The target was a cupin type-2 domain-containing protein.

Target sequence: MEKVAIDEVDVVNNPLGVHSVRKPVSGALGTDDFAMNYFELEPGESFSGGLHTHHDQEEVFYVQEGEATFEVGREREEVSVAAGEVIRFAPGEFQMGTNESDERTIGFALGAPKARHDFEEMESIVPCRECGEETAHELDLTEEGAFHLTCTECGTEFTMG

Starting minibinder: GKLNISAEVYKDENGRRQVTVKVNIDELIEELQDFIAYAGGKPTNREMAEFVVSELVENSSEEYSDDELEDILYSLMGVIQLFFNLYF

This is the structural model for those sequences.
């Protein structure tokens, strides 16, 4: 049995400042089967850096205080999640959650099974110059540790590293 | 700051655009963090990508056409969003 106070869990933030507070609670508990992160989002902040999916995970978000607006699917259909509500995304569902309110949002994100940082199971919606619109891109890491993106519609490739 | 960065843009055998950017990822993240702090707010993915293209033009010994710079810009916009997603 493990118990931790969230106040005592260290903050580990997105390096580009997408949210003010993220605490990897599942790491502190030593969970084997799921990831759990505590978040505090100031107005305009988000749980993630963009519209994305994990093909190998389901994700659940719980809003404890305030509200979050989720863009869902490639069409970016908006769904509001208020305090006391939960939302689930199946593997392959695109999502992005943002605090579009004037007040701070406190919530939790859970992912199961636990992520292995396998980019081959992720897709992100980004602009594609060849297609002239936003398209899904498959993400990979090369053996050398470079980022590799492939447009799923036209097959253009980008490598950086 | 000064970033060691270079790029190559070409079309493969099938006429598909290929973009390669050579850069140390940790150094790129540090430069983006400095840019975000200097901007005094949250710049868009495009603004961050434009900053990186300006670093490429300033620091690379290669010269790039406007079309090549646009290809690099669009590719970088995808990678910047990827960096956001790495930490979720």
């Amino acid at each position: 049995m493990e118990k931790v106070a969230i106040d005592e869990v260290d903050v580990v933030n997105n390096p580009l400042g997408v949210h003010s507070v993220r605490k990897p609670v599942s790491g502190a508990l030593g969970t084997d089967d799921f990831a759990m992160n505590y978040f505090e989002l100031e107005p305009g902040e988000s749980f993630s850096g963009g519209l994305h999916t994990h093909h190998d995970q389901e994700e659940v978000f719980y809003v404890q205080e305030g509200e979050a607006t989720f863009e869902v699917g490639r069409e970016r259909e908006e769904v509001s999640v208020a305090a006391g509500e939960v939302i689930r995304f199946a593997p392959g569902e695109f999502q992005m959650g943002t605090n579009e309110s004037d007040e701070r949002t406190i919530g939790f994100a859970l992912g199961a099974p636990k992520a292995r940082h396998d980019f081959e199971e992720m897709e992100s919606i980004v602009p594609c110059r060849e297609c002239g619109e936003e398209t899904a891109h498959e993400l990979d890491l090369t053996e050398e540790g470079a980022f590799h993106l492939t447009c799923t519609e036209c097959g253009t490739e980008f490598t950086m590293g | 700051g000064k970033l060691n960065i270079s790029a190559e843009v070409y079309k493969d055998e099938n006429g598909r655009r290929q973009v390669t950017v050579k850069v140390n990822i940790d150094e790129l993240i540090e430069e983006l963090q400095d840019f975000i702090a200097y901007a005094g707010g949250k710049p868009t993915n495009r603004e961050m990508a434009e900053f990186v293209v300006s670093e490429l033009v300033e620091n690379s010994s290669e010269e790039y056409s406007d079309d090549e710079l646009e290809d690099i810009l669009y590719s970088l916009m995808g990678v910047i969003q990827l960096f956001f997603n790495l930490y979720f």

The structures and binding effects described here are all computed estimates, and it would take experiments to confirm them.

The first mutant was D67Q. Asp67, in the binder's third helix, made a salt bridge and a backbone hydrogen bond with target Arg129. Predicted binding was essentially unchanged, so the parent stayed. Gln67 had no lasting contact with the target, but binder Asp71 also paired with that arginine, which may have made the lost charge dispensable.

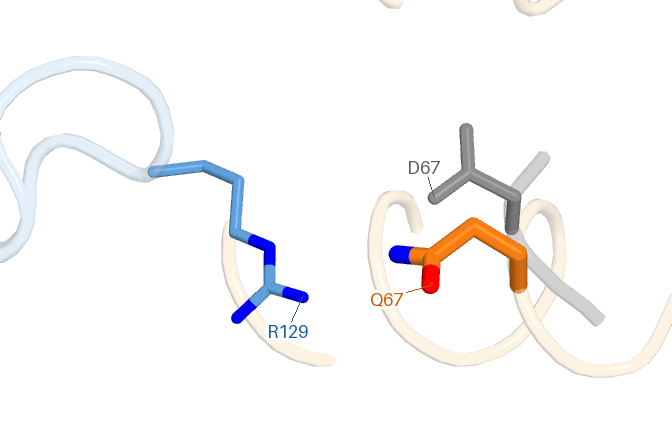
D67Q beside target Arg129, with the old side chain in gray, the new one in orange and the target in blue. Here and below, any dashes link polar atoms that lie close in one sampled model; the description keeps to bonds found in a majority of the models.

Next came I36E, in the binder's first helix, where Ile36 rested against target Leu16. This was a poorer predicted binder. The glutamate only grazed target Pro15, Leu16 and Gly17, probably because a charged side chain was a bad match for that nonpolar loop.

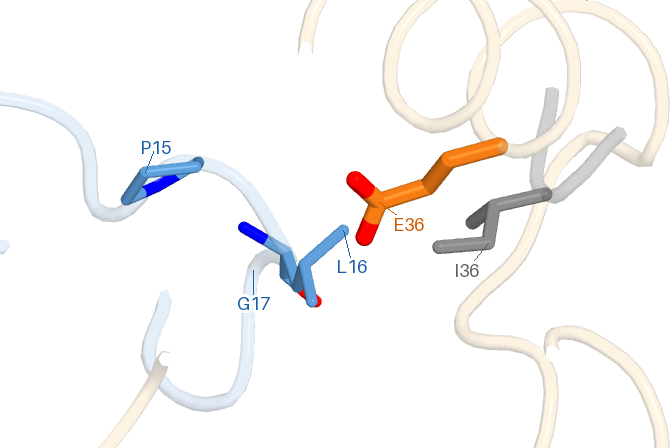
I36E with target Pro15, Leu16 and Gly17.

F83K replaced a third-helix phenylalanine that lay against target Phe147. The mutant was about level with the parent in predicted binding and was not kept. Lys83 leaned on target Leu16 instead, so its long hydrocarbon stem may have made up for some of the lost ring contact.

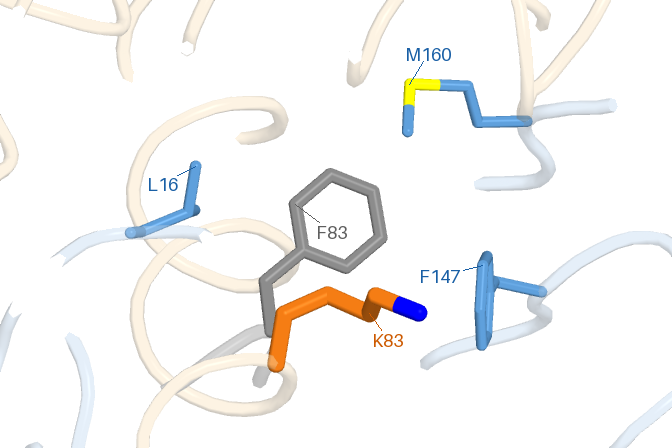
F83K among target Leu16, Phe147 and Met160.

F83Y added a hydroxyl to that same ring beside target Phe147. The result was a comparable predicted binder, and Phe83 remained. Tyrosine preserved the Phe147 contact. Together with the lysine, this suggested that position 83 was fairly permissive in this parent.

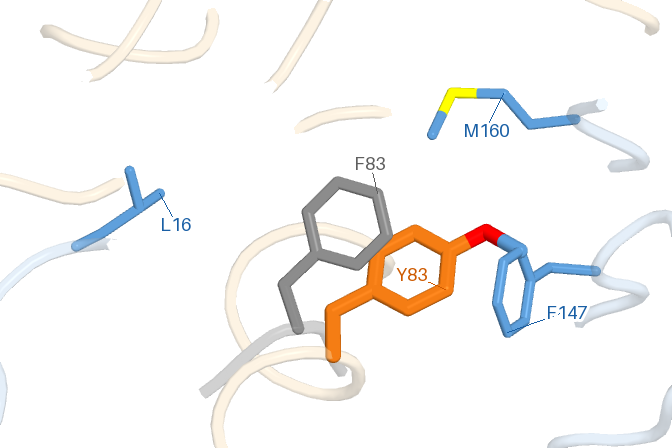
F83Y among target Leu16, Phe147 and Met160.

With L28D we returned to the first helix, where binder Leu28 touched target Met160. It was a far poorer predicted binder. No reliable arrangement of the complex emerged, so there were no new contacts to read. Burying a short, charged side chain beside methionine would be costly, and might also have upset the binder's own fold.

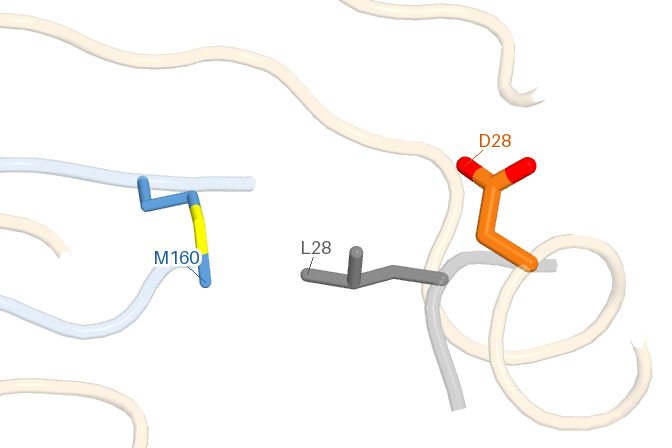
L28D near target Met160, with the mutant superimposed on the parent's pose.

V23Y changed another neighbor of target Met160, the valine at position 23 in the binder's second strand. This too gave a far poorer predicted binder, again without a trustworthy placement on the target. A plausible reading was that tyrosine could not fit into a space suited to valine.

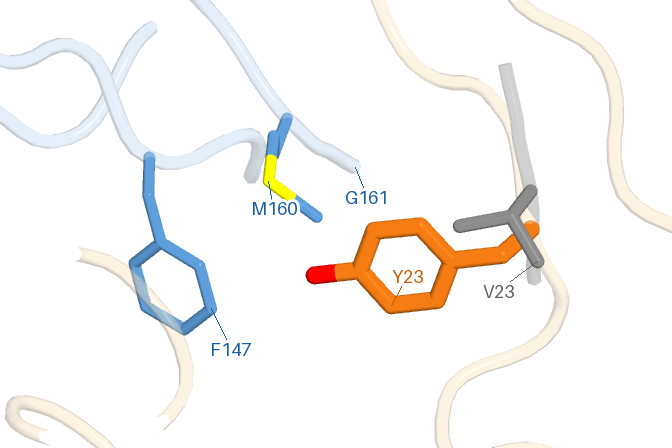
V23Y with target Phe147, Met160 and Gly161.

In F84Q, the mutation fell on a third-helix phenylalanine that contacted target Leu16, Val18 and Gly49. The mutant was a far better predicted binder and became the parent. Gln84 kept all of those partners and added a backbone-to-backbone hydrogen bond with Gly49, while the backbone of binder Phe83 gained a bond to target Asn14. The slimmer, more flexible side chain probably let the end of the helix settle against the target's loops.

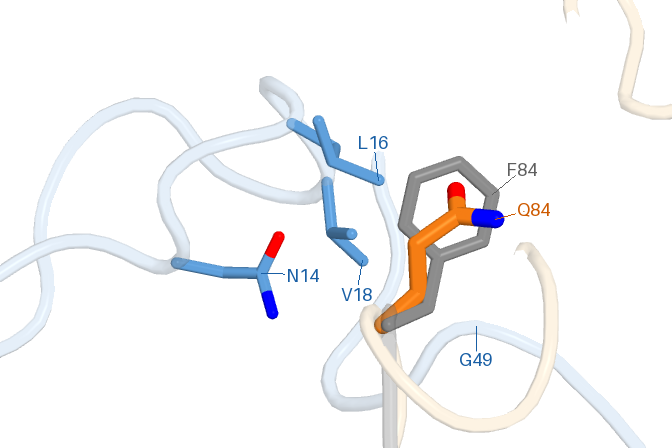
F84Q with target Asn14, Leu16, Val18 and Gly49.

On that background came R16N+I80F+Q81Y. Binder Arg16 lay against target Gly155, and binder Ile80 just brushed target Leu16. Binder Gln81 contacted target Gly50 and Val126 and hydrogen-bonded to the backbone of Ile125. The combination was a poorer predicted binder. Asn16 kept its partner and Phe80 made fuller contact with Leu16, but Tyr81, now against target Val126 and Pro127, lacked the hydrogen bond. Binder Gln33 also lost its bond to target Pro15. Those polar losses may have outweighed the added packing, though no single mutation could be blamed.

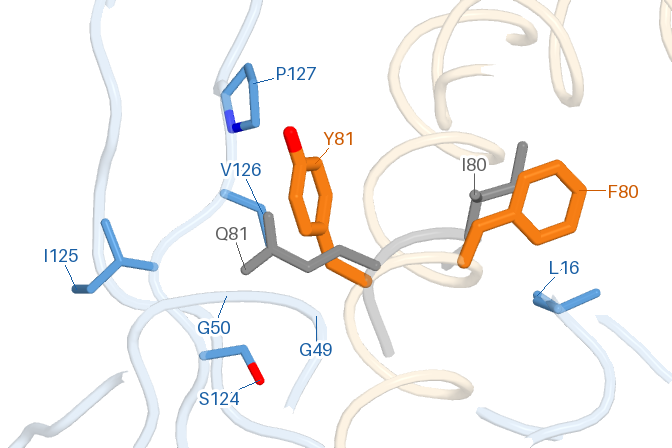
Q81Y and I80F with target Leu16, Gly50, Ile125, Val126 and Pro127.

F88L altered the binder's C-terminal residue, which in this parent sat against target Phe39, Phe47 and Ser48. Predicted binding hardly moved, and the parent was retained. Leu88 made only glancing contact with target Val12 and Arg22, which suggested that the aromatic cluster, however attractive it looked, contributed little.

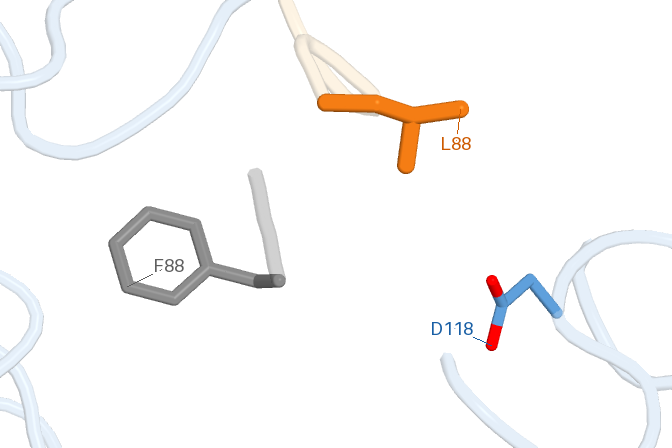
F88L with target Asp118, the parent binder superimposed on the mutant's pose.

Then came N45K+F83H+F88Q. Asn45, in the binder's second helix, scarcely reached target Gly49. Binder Phe83 touched target Leu16, Phe147 and Met160 and bonded through its backbone to Asn14, and binder Phe88 had the partners we just saw. This mutant was a poorer predicted binder. It did form new hydrogen bonds, from Lys45 to the backbone of target Gly49 and from Gln88 to target Asn37, His52 and Gln95. However, His83 lost Phe147 and Met160, and binder Gln33 again lost its bond to target Pro15. The new bonds, which must compete with water, perhaps failed to repay these losses, but the mutations were not tested separately.

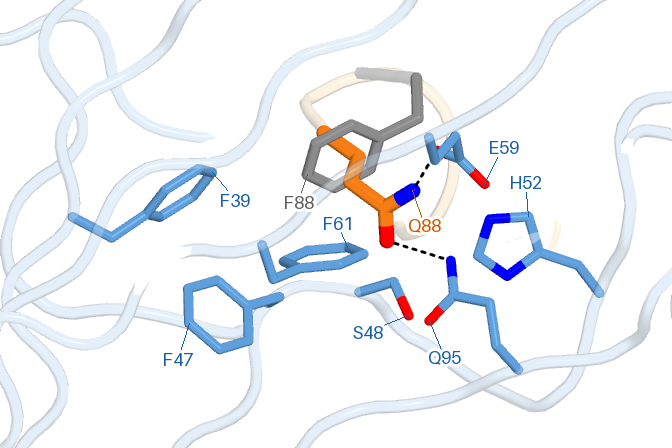
F88Q with target Phe39, Phe47, Ser48, His52 and Gln95.

Y87H changed a tyrosine in the binder's tail that contacted target Asn14, Pro15 and Arg22. It was neither a better nor a poorer predicted binder, and was not carried forward. His87 kept only Arg22, binder Phe88 left its cluster, and the backbone of binder Leu86 gained a bond to target Asn14. The tail could apparently rearrange at little cost.

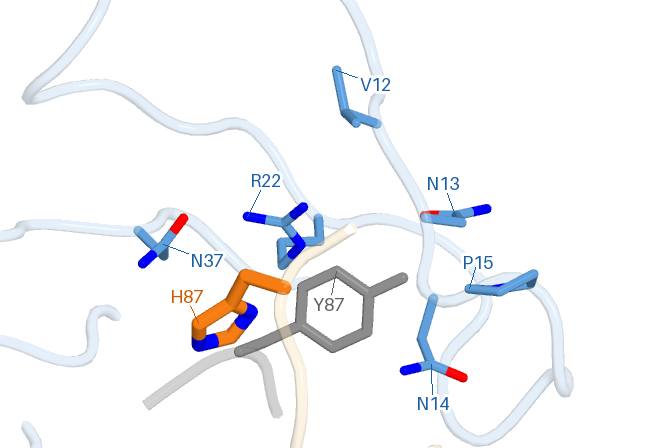
Y87H with target Asn14, Pro15, Arg22 and nearby residues.

V19I+I29T+Y87F spanned three parts of the binder. Val19 paired its backbone with target Glu157 and Thr159 and touched Phe158, Ile29 rested on target Pro15, and Tyr87 met target Asn14, Pro15 and Arg22. The outcome was a poorer predicted binder. Ile19 and Thr29 kept their partners, while Phe87 lost Pro15 and binder Phe88 left its cluster. Similar changes in the tail had just been tolerated, so the contacts did not explain the decline.

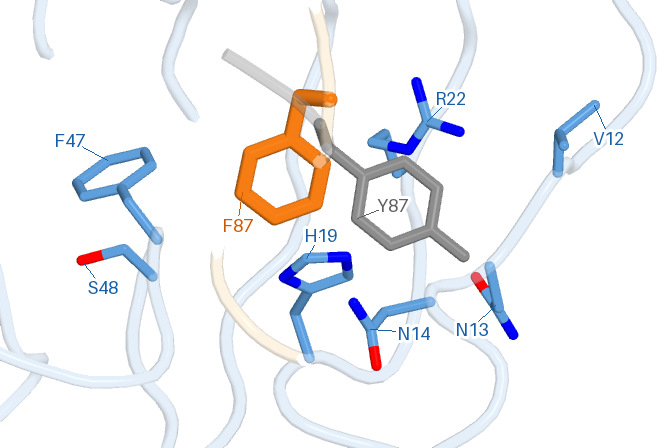
Y87F with target Asn14, Arg22, Phe47, Ser48 and nearby residues.

In V23N+L76W+L82M, binder Val23 had been against target Met160, binder Leu76 had skimmed target Phe158 and Met160, and binder Leu82 had touched target Met122 and Leu139. This was a far poorer predicted binder. Trp76 reached Met160, but Asn23 nearly lost it, binder Leu28 came away from it, and Met82 kept only Leu139. Disrupted nonpolar packing around Met160 was a likely cause, in line with L28D and V23Y, although each mutation's share was unknown.

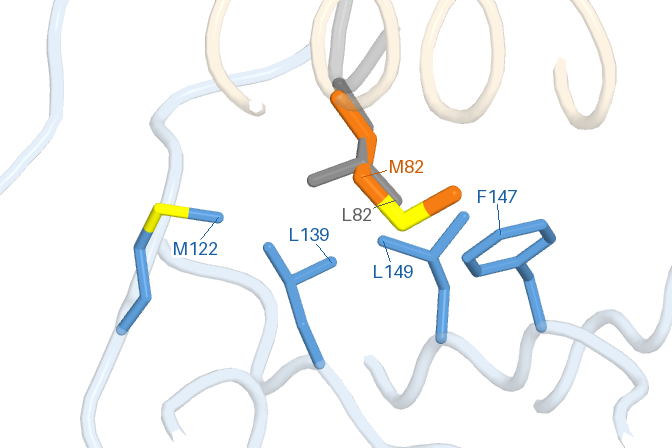
L82M among target Met122, Leu139, Phe147 and Leu149.

V21L added one carbon to a binder strand residue that touched target Phe158 and Met160 and paired its backbone with Thr159 and Gly161. A poorer predicted binder resulted. Leu21 retained all these contacts, although binder Gln18 lost a hydrogen bond to target Glu157. The contacts offered no clear cause; valine's compact, beta-branched shape may simply have suited the strand better.

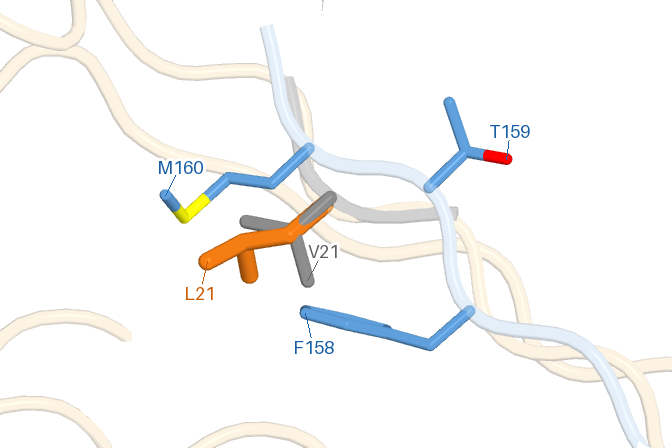
V21L beside target Phe158, Thr159 and Met160.

L86R lay just past the binder's third helix, where Leu86 nestled against target Phe119 and Phe147. It made the design a poorer predicted binder. Arg86 held on to Phe119 but not Phe147, and those rings probably favored a nonpolar neighbor over a charged one.

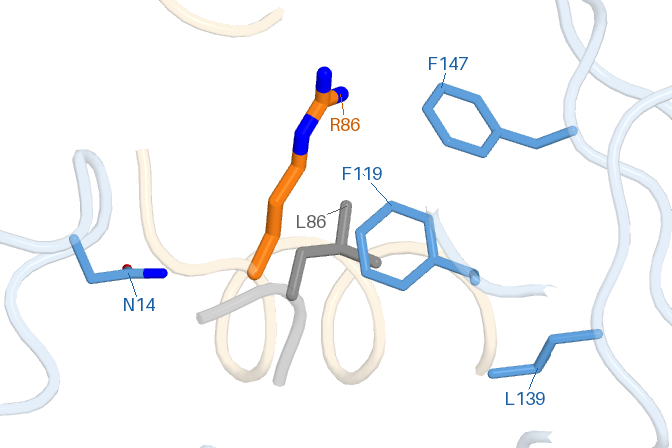
L86R with target Asn14, Phe119, Leu139 and Phe147.

I25G acted on a first-helix isoleucine in contact with target Phe147, Met160 and Gly161. The mutant was a poorer predicted binder. Gly25 had no persistent contact with the target. Removing the side chain presumably left a gap in the hydrophobic patch, and glycine may also have loosened the helix.

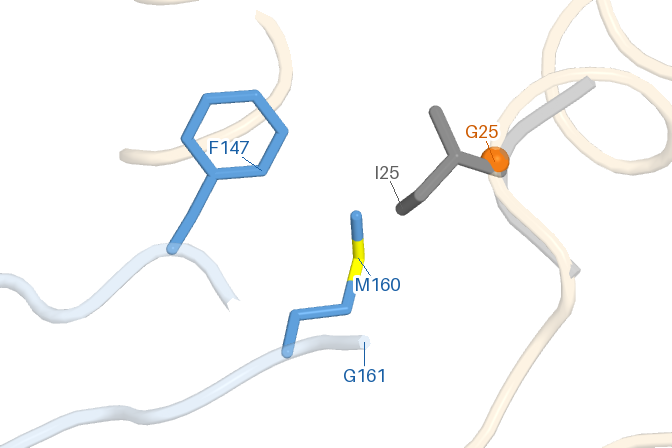
I25G with target Phe147, Met160 and Gly161.

N85I sat at the end of the binder's third helix, where Asn85 hydrogen-bonded to the backbones of target Gly49 and Gly50 and touched Gly49 and Met122. This was a better predicted binder, and the mutation joined F84Q in the parent. Ile85 gave up those bonds and fitted against target Gly50, His52 and Met122. The tail shifted too, with the backbone of binder Leu86 bonding to target Asn14. Nonpolar packing here seemed to be worth more than the asparagine's hydrogen bonds.

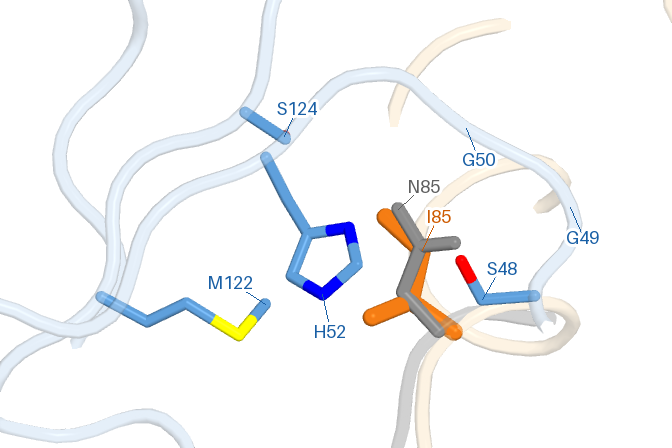
N85I with target Gly49, Gly50, His52, Met122 and nearby residues.

R16K+V19T+S75G was built on that parent. Binder Arg16 touched target Gly155, while binder Val19 and Ser75 both lay against target Phe158. The mutant was a better predicted binder, and all three mutations were kept. Lys16 added a hydrogen bond to the backbone of target Cys154, and Thr19, beta-branched like valine, preserved the strand pairing and the Phe158 contact. Gly75 hardly reached that ring, but binder Leu76 now rested on it, perhaps because glycine made room. The gain could be assigned only to the set.

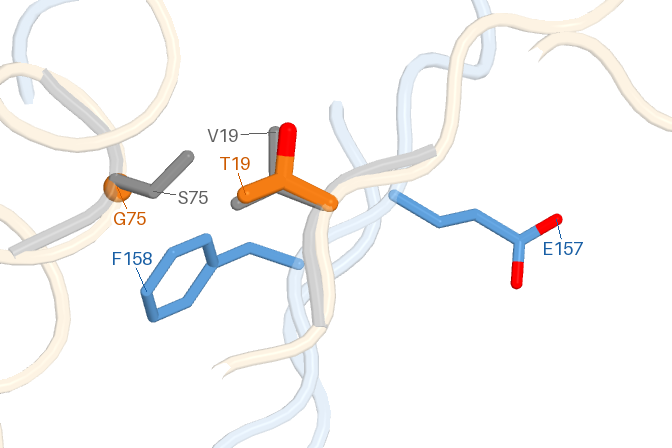
V19T and S75G beside target Glu157 and Phe158.

The best design of the series therefore carried R16K+V19T+S75G+F84Q+N85I. It was a far better predicted binder than the starting design, with a confidently modelled interface.

Final sequence: GKLNISAEVYKDENGKRQTTVKVNIDELIEELQDFIAYAGGKPTNREMAEFVVSELVENSSEEYSDDELEDILYGLMGVIQLFQILYF

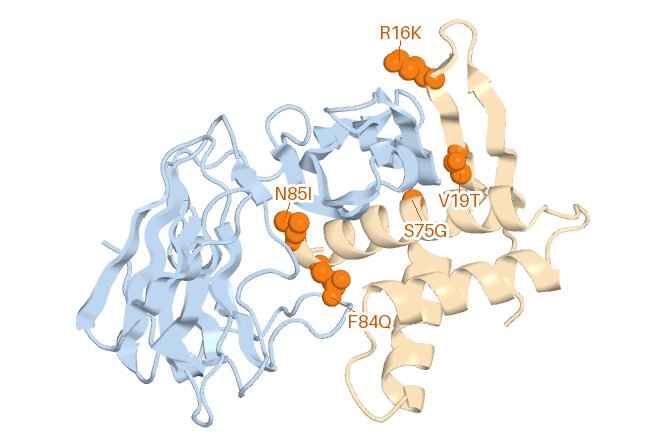
The final complex, with the target in pale blue, the binder in pale orange and the side chains that differ from the start as orange spheres.

So what did this target want? The predictions favored a binder strand paired with target Glu157 through Gly161, with small beta-branched residues at binder positions 19, 21 and 23. Around target Met160 they favored the closely fitted nonpolar side chains of binder Val23, Ile25 and Leu28. They also preferred nonpolar residues at binder position 36, against target Leu16, and at 86, against target Phe119 and Phe147.

Along the binder's third helix, the preferences were glutamine over phenylalanine at 84 and isoleucine over asparagine at 85. Binder Gln81, bonded to the target's backbone, and binder Lys16, Thr19 and Gly75 were supported only by combined mutations. Binder positions 67, 83, 87 and 88 tolerated the single mutations tried.

The things to avoid, by these predictions, were charge at binder positions 28, 36 and 86, extra bulk at 21 and 23, and loss of the side chain at 25.